The target is 16S rRNA (guanine(966)-N(2))-methyltransferase RsmD from a candidate division Zixibacteria bacterium.

Target sequence: MDNKVRVIAGHLKGRPIKIPKNTETRPALVLVRRMVCDTLTPDIPDARVLDLFAGTGAFVFEMISRGAKNAVAVDIEGSMIKAIEDNARTFGVEDKISAVNNDYLRAIDNLGRSGRKFDIIIVAPPFYGEYVNKAVEAVQKHELLDNNGIIVAHYYKKDDVNQEPEGLELLKTKSHGKSIIDFFGKKRQGIE

Starting minibinder sequence: SEYEEVSEEALDRQEDLLIEILDALEAGDFELAKELMQELTELVNENMPGNKQWMEEYEDFMEYVREKIREGEEEEEEEEGQ

Here is the predicted structure of the unmutated complex.
């Protein structure tokens, strides 16, 4: 029997995401994933998605299920990347998902050099540390966010996360338990 | 076999229940949500999930759901106006 995480909505609803042996499920992440993706309902169709700390791929599969165009899933753990690739084949969506076994900063640098742009960038690292601030700063430095794109940052409520990142504005904040979820967009200018 | 794989099947059902409860809340079906919460409580009590973090998150989830049910039922009572 595999441990699994379920796709919540969309054309893959109810499909089991098989996760590596000894990976525990997290009740908080079910709600967080639901809240994030429901909030982004108007943004997900045809979106180019980047998940910098993909883990099991739950966000990536959820976004694809809800109509995202494609996704890049980054994780430093090779076992997570293999699981993402295996599930993508099982779901028949391997042509929409690029799984990258790399450090998040190196992945950002490589994507920037390739001129990649994304409509939704998910920053959901392990709690504690400076991952969120560093990831958001790197995303902006390498210009990965489309002009109408959204960065989603999921972090521990006591972590010191920059609420005014360079070039970004905070659009919305949601919370549950120990989690804070910030939604950032690019600052609007009076552009003609 | 005389043994059942209760823990694995029960853990799988527990994960499904989290999602089904949220679906019931979204649909405004607060009676279904309450029924699903009772099933989840029974399964969690029977399986005693193995870690403190899981239990803490489960309790936070259940508190969130109870609050949403209360808010929804209060809204329905106000709209029925008698």
């Amino acid at each position: 029997m595999d441990n699994k995480v379920r796709v919540i909505a969309g054309h893959l609803k109810g499909r089991p995401i098989k996760i590596p042996k000894n990976t525990e499920t997290r009740p908080a992440l079910v709600l967080v994933r639901r809240m994030v993706c429901d909030t982004l309902t108007p943004d997900i169709p045809d979106a180019r998605v980047l998940d910098l700390f993909a883990g099991t791929g739950a966000f990536v599969f959820e976004m694809i299920s809800r109509g995202a165009k494609n996704a890049v899933a980054v994780d430093i753990e090779g076992s997570m990347i293999k699981a993402i690739e295996d599930n993508a084949r099982t779901f028949g969506v391997e042509d929409k998902i690029s799984a990258v076994n790399n450090d998040y900063l190196r992945a950002i640098d490589n994507l920037g050099r390739s001129g990649r742009k994304f409509d939704i960038i998910i920053v959901a690292p392990p709690f504690y540390g400076e991952y969120v601030n560093k990831a958001v700063e790197a995303v902006q430095k390498h210009e990965l966010l489309d002009n109408n794109g959204i960065i989603v940052a999921h972090y521990y409520k006591k972590d010191d996360v920059n609420q005014e990142p360079e070039g970004l504005e905070l659009l919305k904040t949601k919370s549950h338990g120990k989690s804070i979820i910030d939604f950032f967009g690019k600052k609007r200018q009076g552009i003609e | 076999s005389e043994y059942e794989e209760v823990s694995e099947e029960a853990l799988d059902r527990q994960e499904d229940l989290l999602i089904e409860i949220l679906d019931a809340l979204e649909a405004g079906d607060f009676e279904l949500a309450k029924e699903l919460m009772q099933e989840l409580t029974e399964l969690v009590n029977e399986n005693m999930p193995g870690n403190k973090q899981w239990m803490e998150e489960y309790e936070d989830f259940m508190e969130y759901v109870r609050e949403k049910i209360r808010e929804g039922e209060e809204e329905e009572e106000e709209e029925e106006g008698q």

All structures and effects described here are computed, coming from assessment of a predicted interface rather than from measurement.

## Variant 1: positions 15, 22, 57 and 61

The binder takes four mutations: glutamate 15 to phenylalanine, leucine 22 to methionine, glutamate 57 to arginine and phenylalanine 61 to leucine. Predicted affinity decreases sharply against the starting design, which remains the reference, and no reliable binding pose emerges. In the reference, Glu57 forms a salt bridge with target Arg26 and a hydrogen bond to the Ala28 backbone. An arginine here could repel Arg26, though the other mutations may also contribute.

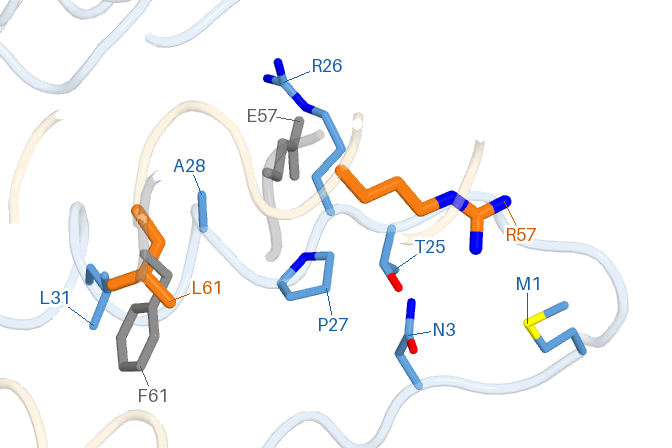
Glutamate 57 to arginine and phenylalanine 61 to leucine near target Arg26, Pro27, Ala28 and Leu31, with old side chains gray, new ones orange and target residues blue. Dashes in these pictures mark polar contacts in a single prediction; the discussion ignores those that don't recur across predictions.

## Variant 2: positions 8, 15, 16 and 53

Glutamate 8 to phenylalanine joins glutamate 15, aspartate 16 and glutamine 53, each to tyrosine. The decrease in predicted affinity is large. These binder positions originally meet target Met1, Thr25, Arg6 and Arg26, respectively. So many rings may be hard to accommodate, but the complex is too uncertain to show a cause.

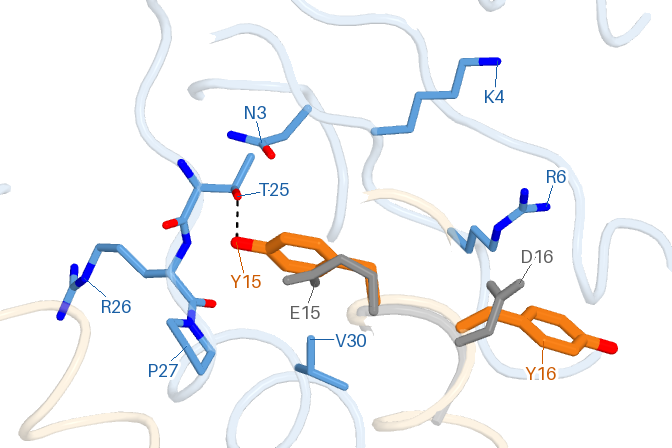
Glutamate 15 and aspartate 16 to tyrosine, with target Lys4, Arg6 and Thr25.

## Variant 3: positions 58 and 61

With tyrosine 58 to alanine and phenylalanine 61 to leucine, predicted affinity decreases steeply and the binder's placement becomes unclear. In the reference, Tyr58 only grazes target Pro27, while Phe61 rests against target Leu31. Removing both rings may weaken packing around the binder's third helix.

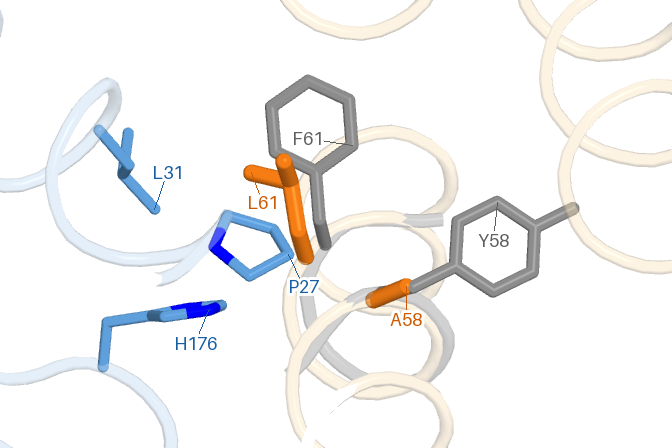
Tyrosine 58 to alanine and phenylalanine 61 to leucine, with target Pro27 and Leu31.

## Variant 4: position 16

Mutating aspartate 16 to methionine increases predicted affinity, and this variant becomes the reference. The salt bridge to target Arg6 gives way to packing against the same residue. Binder Glu15 also leaves target Thr25 to pack on Arg6 and pair with Arg33.

Arginine offers a hydrocarbon stem and a flat face as well as a charge. Flexible methionine plausibly exploits that surface while binder Asp12 continues to supply the counter-charge.

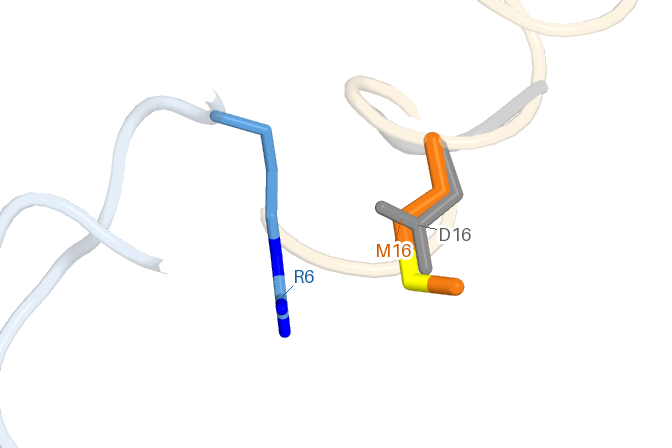
Aspartate 16 to methionine beside target Arg6.

## Variant 5: positions 23, 26, 51 and 57

Aspartate 23 to glutamate, glutamate 26 to arginine, asparagine 51 to aspartate and glutamate 57 to glutamine together decrease predicted affinity greatly. No dependable pose remains. Binder Glu26 and Glu57 lose the charges that pair with target Arg34 and Arg26, and Asp51 puts an acid where asparagine hydrogen-bonds to target Glu24. Poorer charge matching is a reasonable inference.

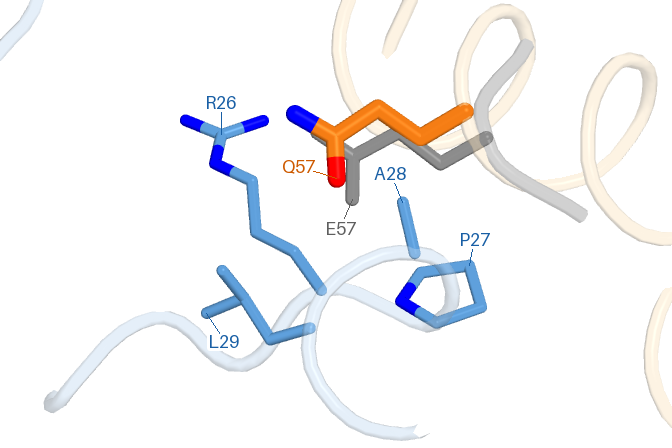
Glutamate 57 to glutamine, with target Arg26, Pro27 and Ala28.

## Variant 6: positions 12, 19, 26 and 60

This variant combines aspartate 12 to glutamate, isoleucine 19 to threonine, glutamate 26 to glutamine and aspartate 60 to tyrosine. Predicted affinity decreases markedly, with no well-defined complex. Threonine offers less nonpolar surface than binder Ile19 presents to target Arg6 and Ile8, and glutamine cannot keep the salt bridge to target Arg34. Neither effect is isolated.

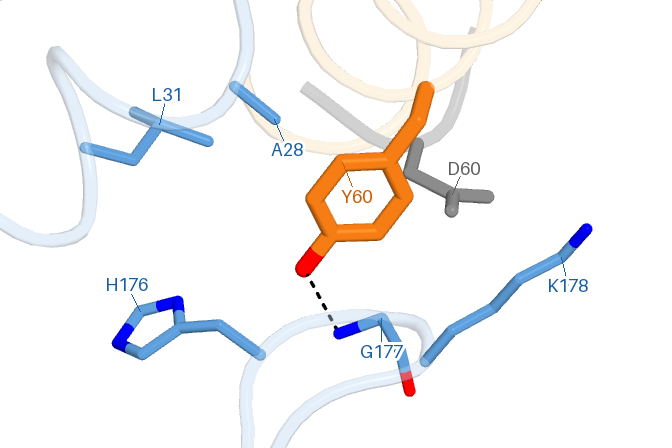
Aspartate 60 to tyrosine near target Leu31, His176 and Gly177.

## Variant 7: positions 12 and 57

Aspartate 12 to isoleucine with glutamate 57 to tyrosine brings a large decrease in predicted affinity. The binder's position is unresolved. The mutations remove the acids that pair with target Arg6 and Arg26, so the first and third helices may each lose an anchor.

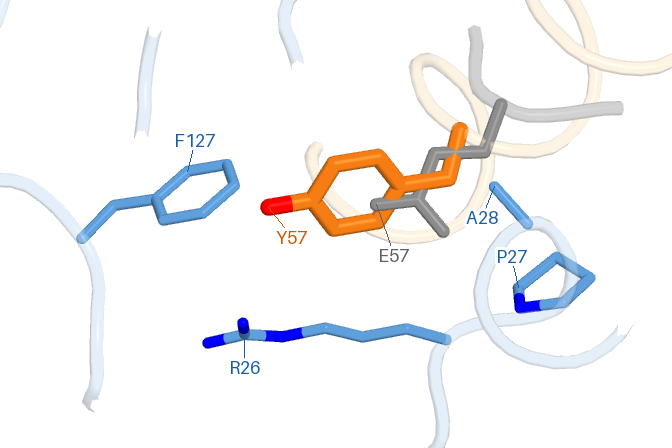
Glutamate 57 to tyrosine, with target Arg26, Pro27 and Ala28.

## Variant 8: position 3

Tyrosine 3 to methionine leaves predicted affinity essentially unchanged, and the reference is kept. Neither side chain, near the binder's N-terminus, makes lasting contact with the target.

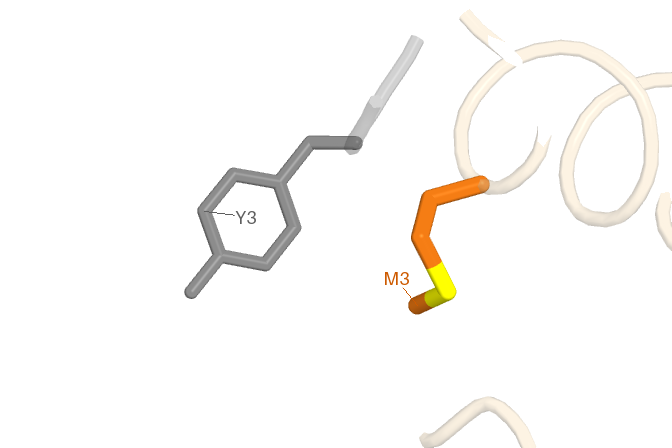
Tyrosine 3 to methionine, with the old binder overlaid on the new pose and no target residue close enough to draw.

## Variant 9: positions 53 and 57

When glutamine 53 and glutamate 57 both go to tyrosine, predicted affinity decreases strongly. Binder Tyr53 still packs on target Arg26. Tyr57 gives up glutamate's contacts with target Arg26, Pro27 and Ala28, instead touching Leu29 and hydrogen-bonding to the Val30 backbone. Binder Leu18 and Trp54 also lose contact with Pro27. The new interactions apparently fail to repay the disruption along this target segment.

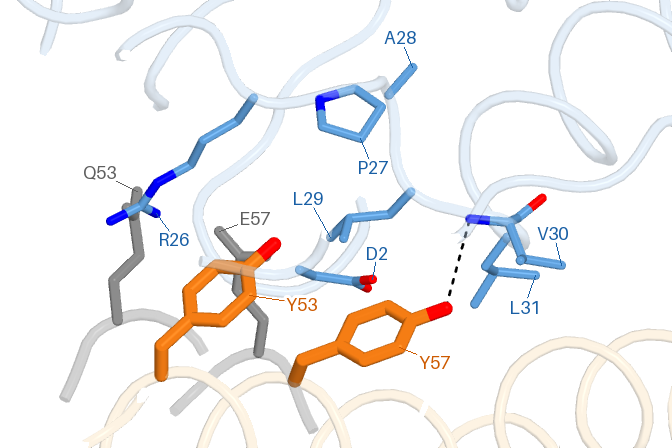
Glutamine 53 and glutamate 57 to tyrosine, with target Arg26 through Leu31.

## Variant 10: positions 8, 54, 56 and 60

Glutamate 8 to aspartate accompanies tryptophan 54, glutamate 56 and aspartate 60, each to tyrosine. Predicted affinity decreases substantially. Binder Tyr60 gains packing on target Leu31 and His176, with hydrogen bonds to His176 and the Gly177 backbone. However, position 56 trades its salt bridge with target Lys178 for packing, position 54 loses its hydrogen bond to Thr25, and Asp8 hardly reaches Met1 and Asp2. A richer set of contacts at one position need not improve the whole.

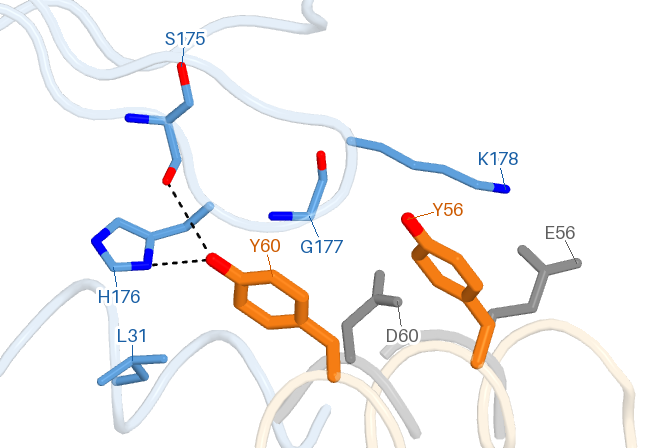
Glutamate 56 and aspartate 60 to tyrosine, with target His176, Gly177 and Lys178.

## Variant 11: positions 51 and 63

Predicted affinity decreases with asparagine 51 to leucine and glutamate 63 to aspartate. Binder position 51, in a loop, loses its hydrogen bond to target Glu24, while position 63 stays out of contact. Binder Trp54 exchanges its hydrogen bond to Thr25 for packing on Glu24 and Arg26. Leucine may suit the loop poorly, but the contacts do not settle the cause.

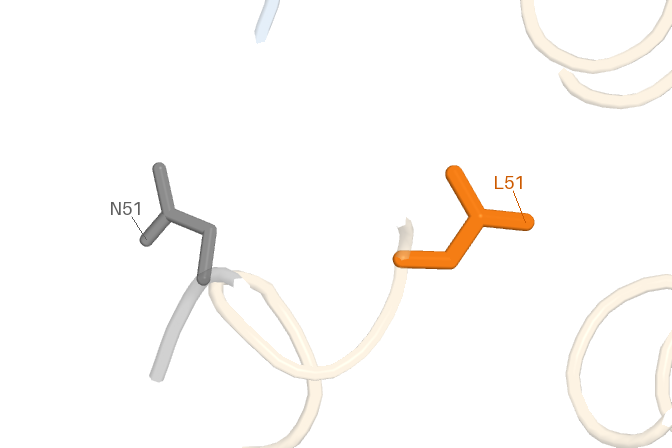
Asparagine 51 to leucine, with the old binder superimposed on the new pose and no target residue near enough to show.

## Variant 12: positions 8, 57, 60 and 61

The mutations are glutamate 8 to glutamine, glutamate 57 to serine, aspartate 60 to glutamate and phenylalanine 61 to leucine. Together they decrease predicted affinity. Binder Ser57 keeps the hydrogen bond to the target's Ala28 backbone but loses the packing and the Arg26 salt bridge, a possible source of the decline. Gln8 loses target Asp2, and Glu60 only brushes Gly177 and its neighbors. Leu61 packs on target Pro27 and Leu31, so leucine can still make contact here.

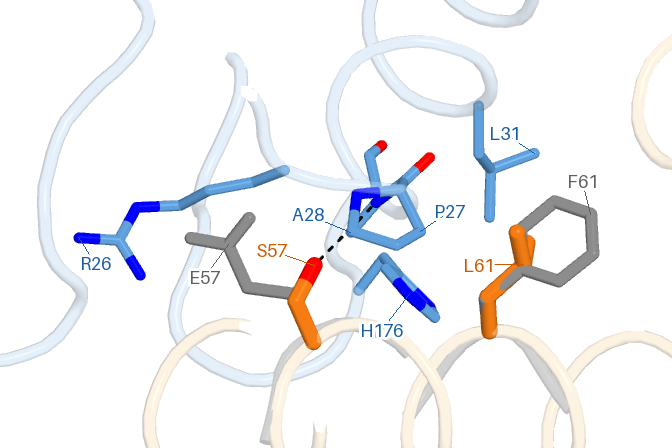
Glutamate 57 to serine and phenylalanine 61 to leucine, with target Arg26, Pro27, Ala28 and Leu31.

## Variant 13: position 23

Aspartate 23 to asparagine decreases predicted affinity. Salt bridges from the binder's first helix to target Lys13 and Arg34 are reduced to a hydrogen bond with Arg34. Because the two side chains are nearly identical in size, the comparison points to the negative charge itself.

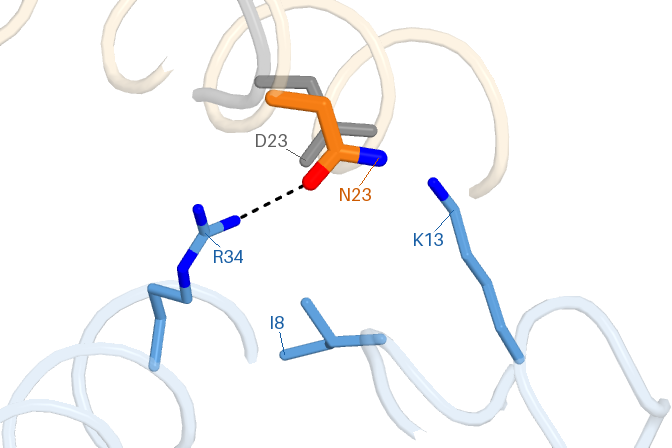
Aspartate 23 to asparagine beside target Lys13 and Arg34.

## Variant 14: positions 56 and 58

After glutamate 56 to methionine and tyrosine 58 to phenylalanine, predicted affinity holds about level, and the reference stands. Binder Met56 only skims target Lys178, and Phe58 is as marginal to target Pro27 as tyrosine is. The lost Lys178 salt bridge seems to matter less than those of Asp23.

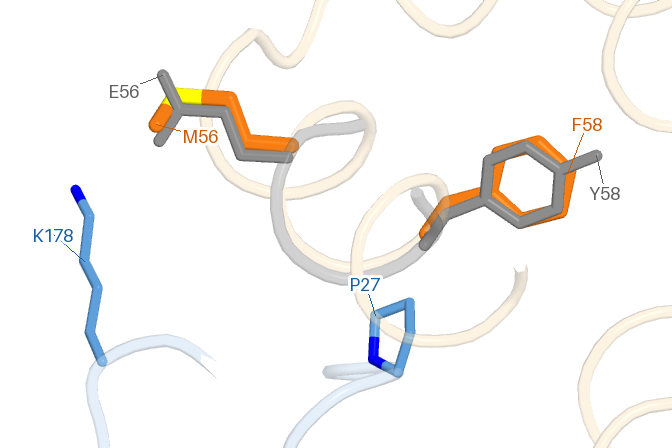
Glutamate 56 to methionine and tyrosine 58 to phenylalanine, with target Lys178 and Pro27.

## Variant 15: position 22

Leucine 22 to asparagine causes a large decrease in predicted affinity and leaves no credible pose. Binder Leu22 packs against Leu31 and Arg34 on a target helix. A shorter, polar amide would cover this surface poorly and be costly to bury, which suggests that leucine is a hydrophobic anchor.

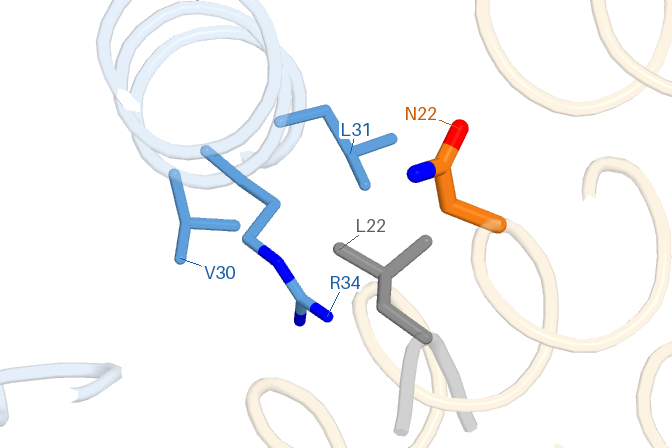
Leucine 22 to asparagine, with target Val30, Leu31 and Arg34.

## Variant 16: positions 8, 57, 58 and 60

Glutamate 8 and aspartate 60 each go to asparagine, and glutamate 57 and tyrosine 58 each to phenylalanine. Predicted affinity decreases heavily, and the binder cannot be placed with confidence. Phe57 can neither pair with target Arg26 nor hydrogen-bond to the Ala28 backbone through its side chain. This fits the other replacements of Glu57, although each comes with additional mutations.

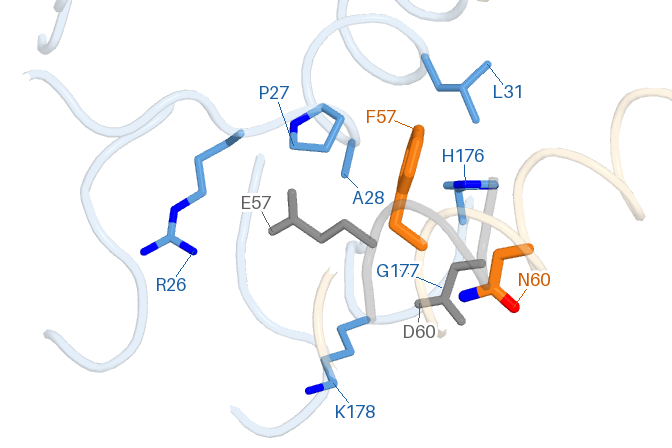
Glutamate 57 to phenylalanine and aspartate 60 to asparagine, with target Arg26, Ala28 and Gly177.

## Variant 17: positions 2, 8, 15 and 18

Glutamate 2 and glutamate 8 each go to proline, alongside glutamate 15 to glutamine and leucine 18 to isoleucine. Predicted affinity increases, making this the new reference. Binder Gln15 gives up the salt bridge to target Arg33 but hydrogen-bonds to the backbone of Lys4 and Arg6, and adds packing on Val30. An amide can both donate and accept hydrogen bonds, which suits the edge of a strand.

Binder Ile18 preserves packing on target Pro27 and Val30, Pro8 touches Asp2, and Pro2 stays clear of the target. Gln15 offers the most evident explanation, but its share is not isolated.

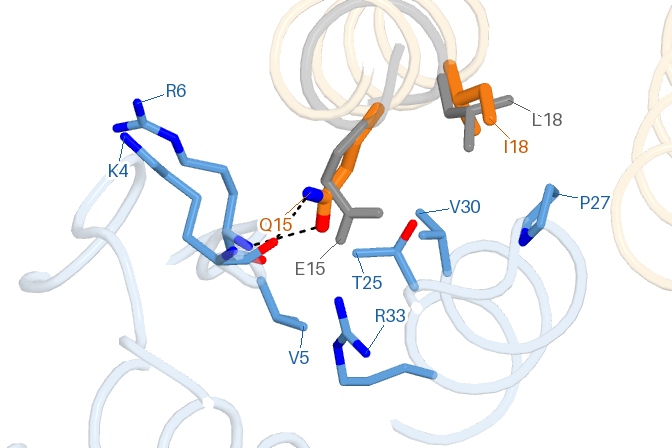
Glutamate 15 to glutamine and leucine 18 to isoleucine, with target Lys4, Arg6, Pro27 and Val30.

## Variant 18: positions 51 and 58

Asparagine 51 to serine with tyrosine 58 to alanine increases predicted affinity, and both mutations enter the reference. Neither new side chain steadily contacts the target, and the hydrogen bond to target Glu24 disappears. Target Pro27 changes partners, leaving binder Trp54 and Glu57 and meeting Leu11 and Gln14.

The smaller residues may let the first helix settle differently, though the contacts do not clearly explain the gain. The result suggests that the lost Glu24 bond alone does not account for variant 11, nor Ala58 alone for variant 3.

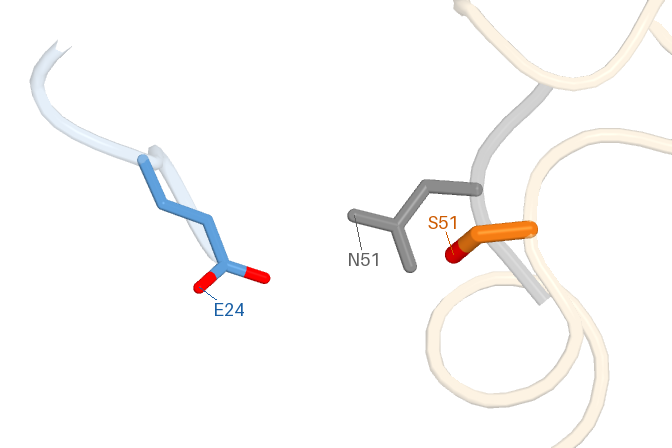
Asparagine 51 to serine, with target Glu24.

## The resulting design

Variant 18 is the best overall, with a confidently modelled interface and a large increase in predicted affinity over the start. It carries Pro2, Pro8, Gln15, Met16, Ile18, Ser51 and Ala58.

Final sequence: SPYEEVSPEALDRQQMLIIEILDALEAGDFELAKELMQELTELVNENMPGSKQWMEEAEDFMEYVREKIREGEEEEEEEEGQ

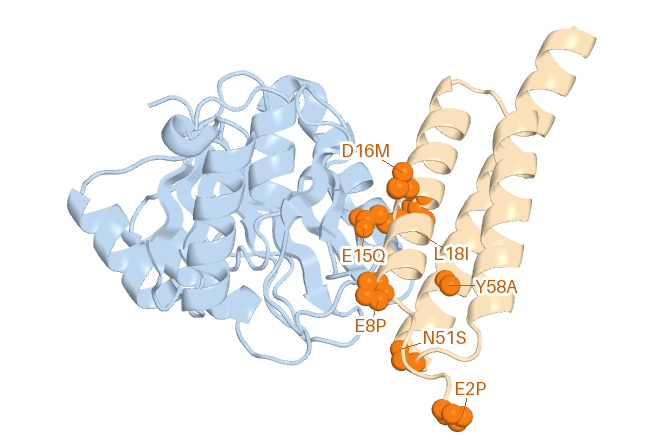
The final complex, with the target pale blue, the binder pale orange and side chains that differ from the start as orange spheres.

## What the target wants from a binder

The predictions favor a first helix that mixes nonpolar packing with well-placed acids. Single mutations give the firmest evidence: leucine at binder position 22 against target Leu31 and Arg34, a negative charge at 23 for Lys13 and Arg34, and methionine over aspartate at 16 against Arg6.

Combined mutations support glutamine at binder position 15 for the target's strand backbone, and acids at 12, 26 and 57 for target Arg6, Arg34 and Arg26, respectively. The best model also uses binder Ile18 on target Pro27 and Val30, Ile19 on Ile8, and Phe61 and Tyr64 on Leu31. Small residues at 51 and 58 are favored as a pair, while positions 3 and 56 appear tolerant.

The predictions disfavor a polar amide at 22, a neutral one at 23, combinations that replace Glu57, and the introduction of several aromatic rings at once. A salt bridge is best judged by its setting, since some appear important here while others can yield to packing or backbone hydrogen bonds.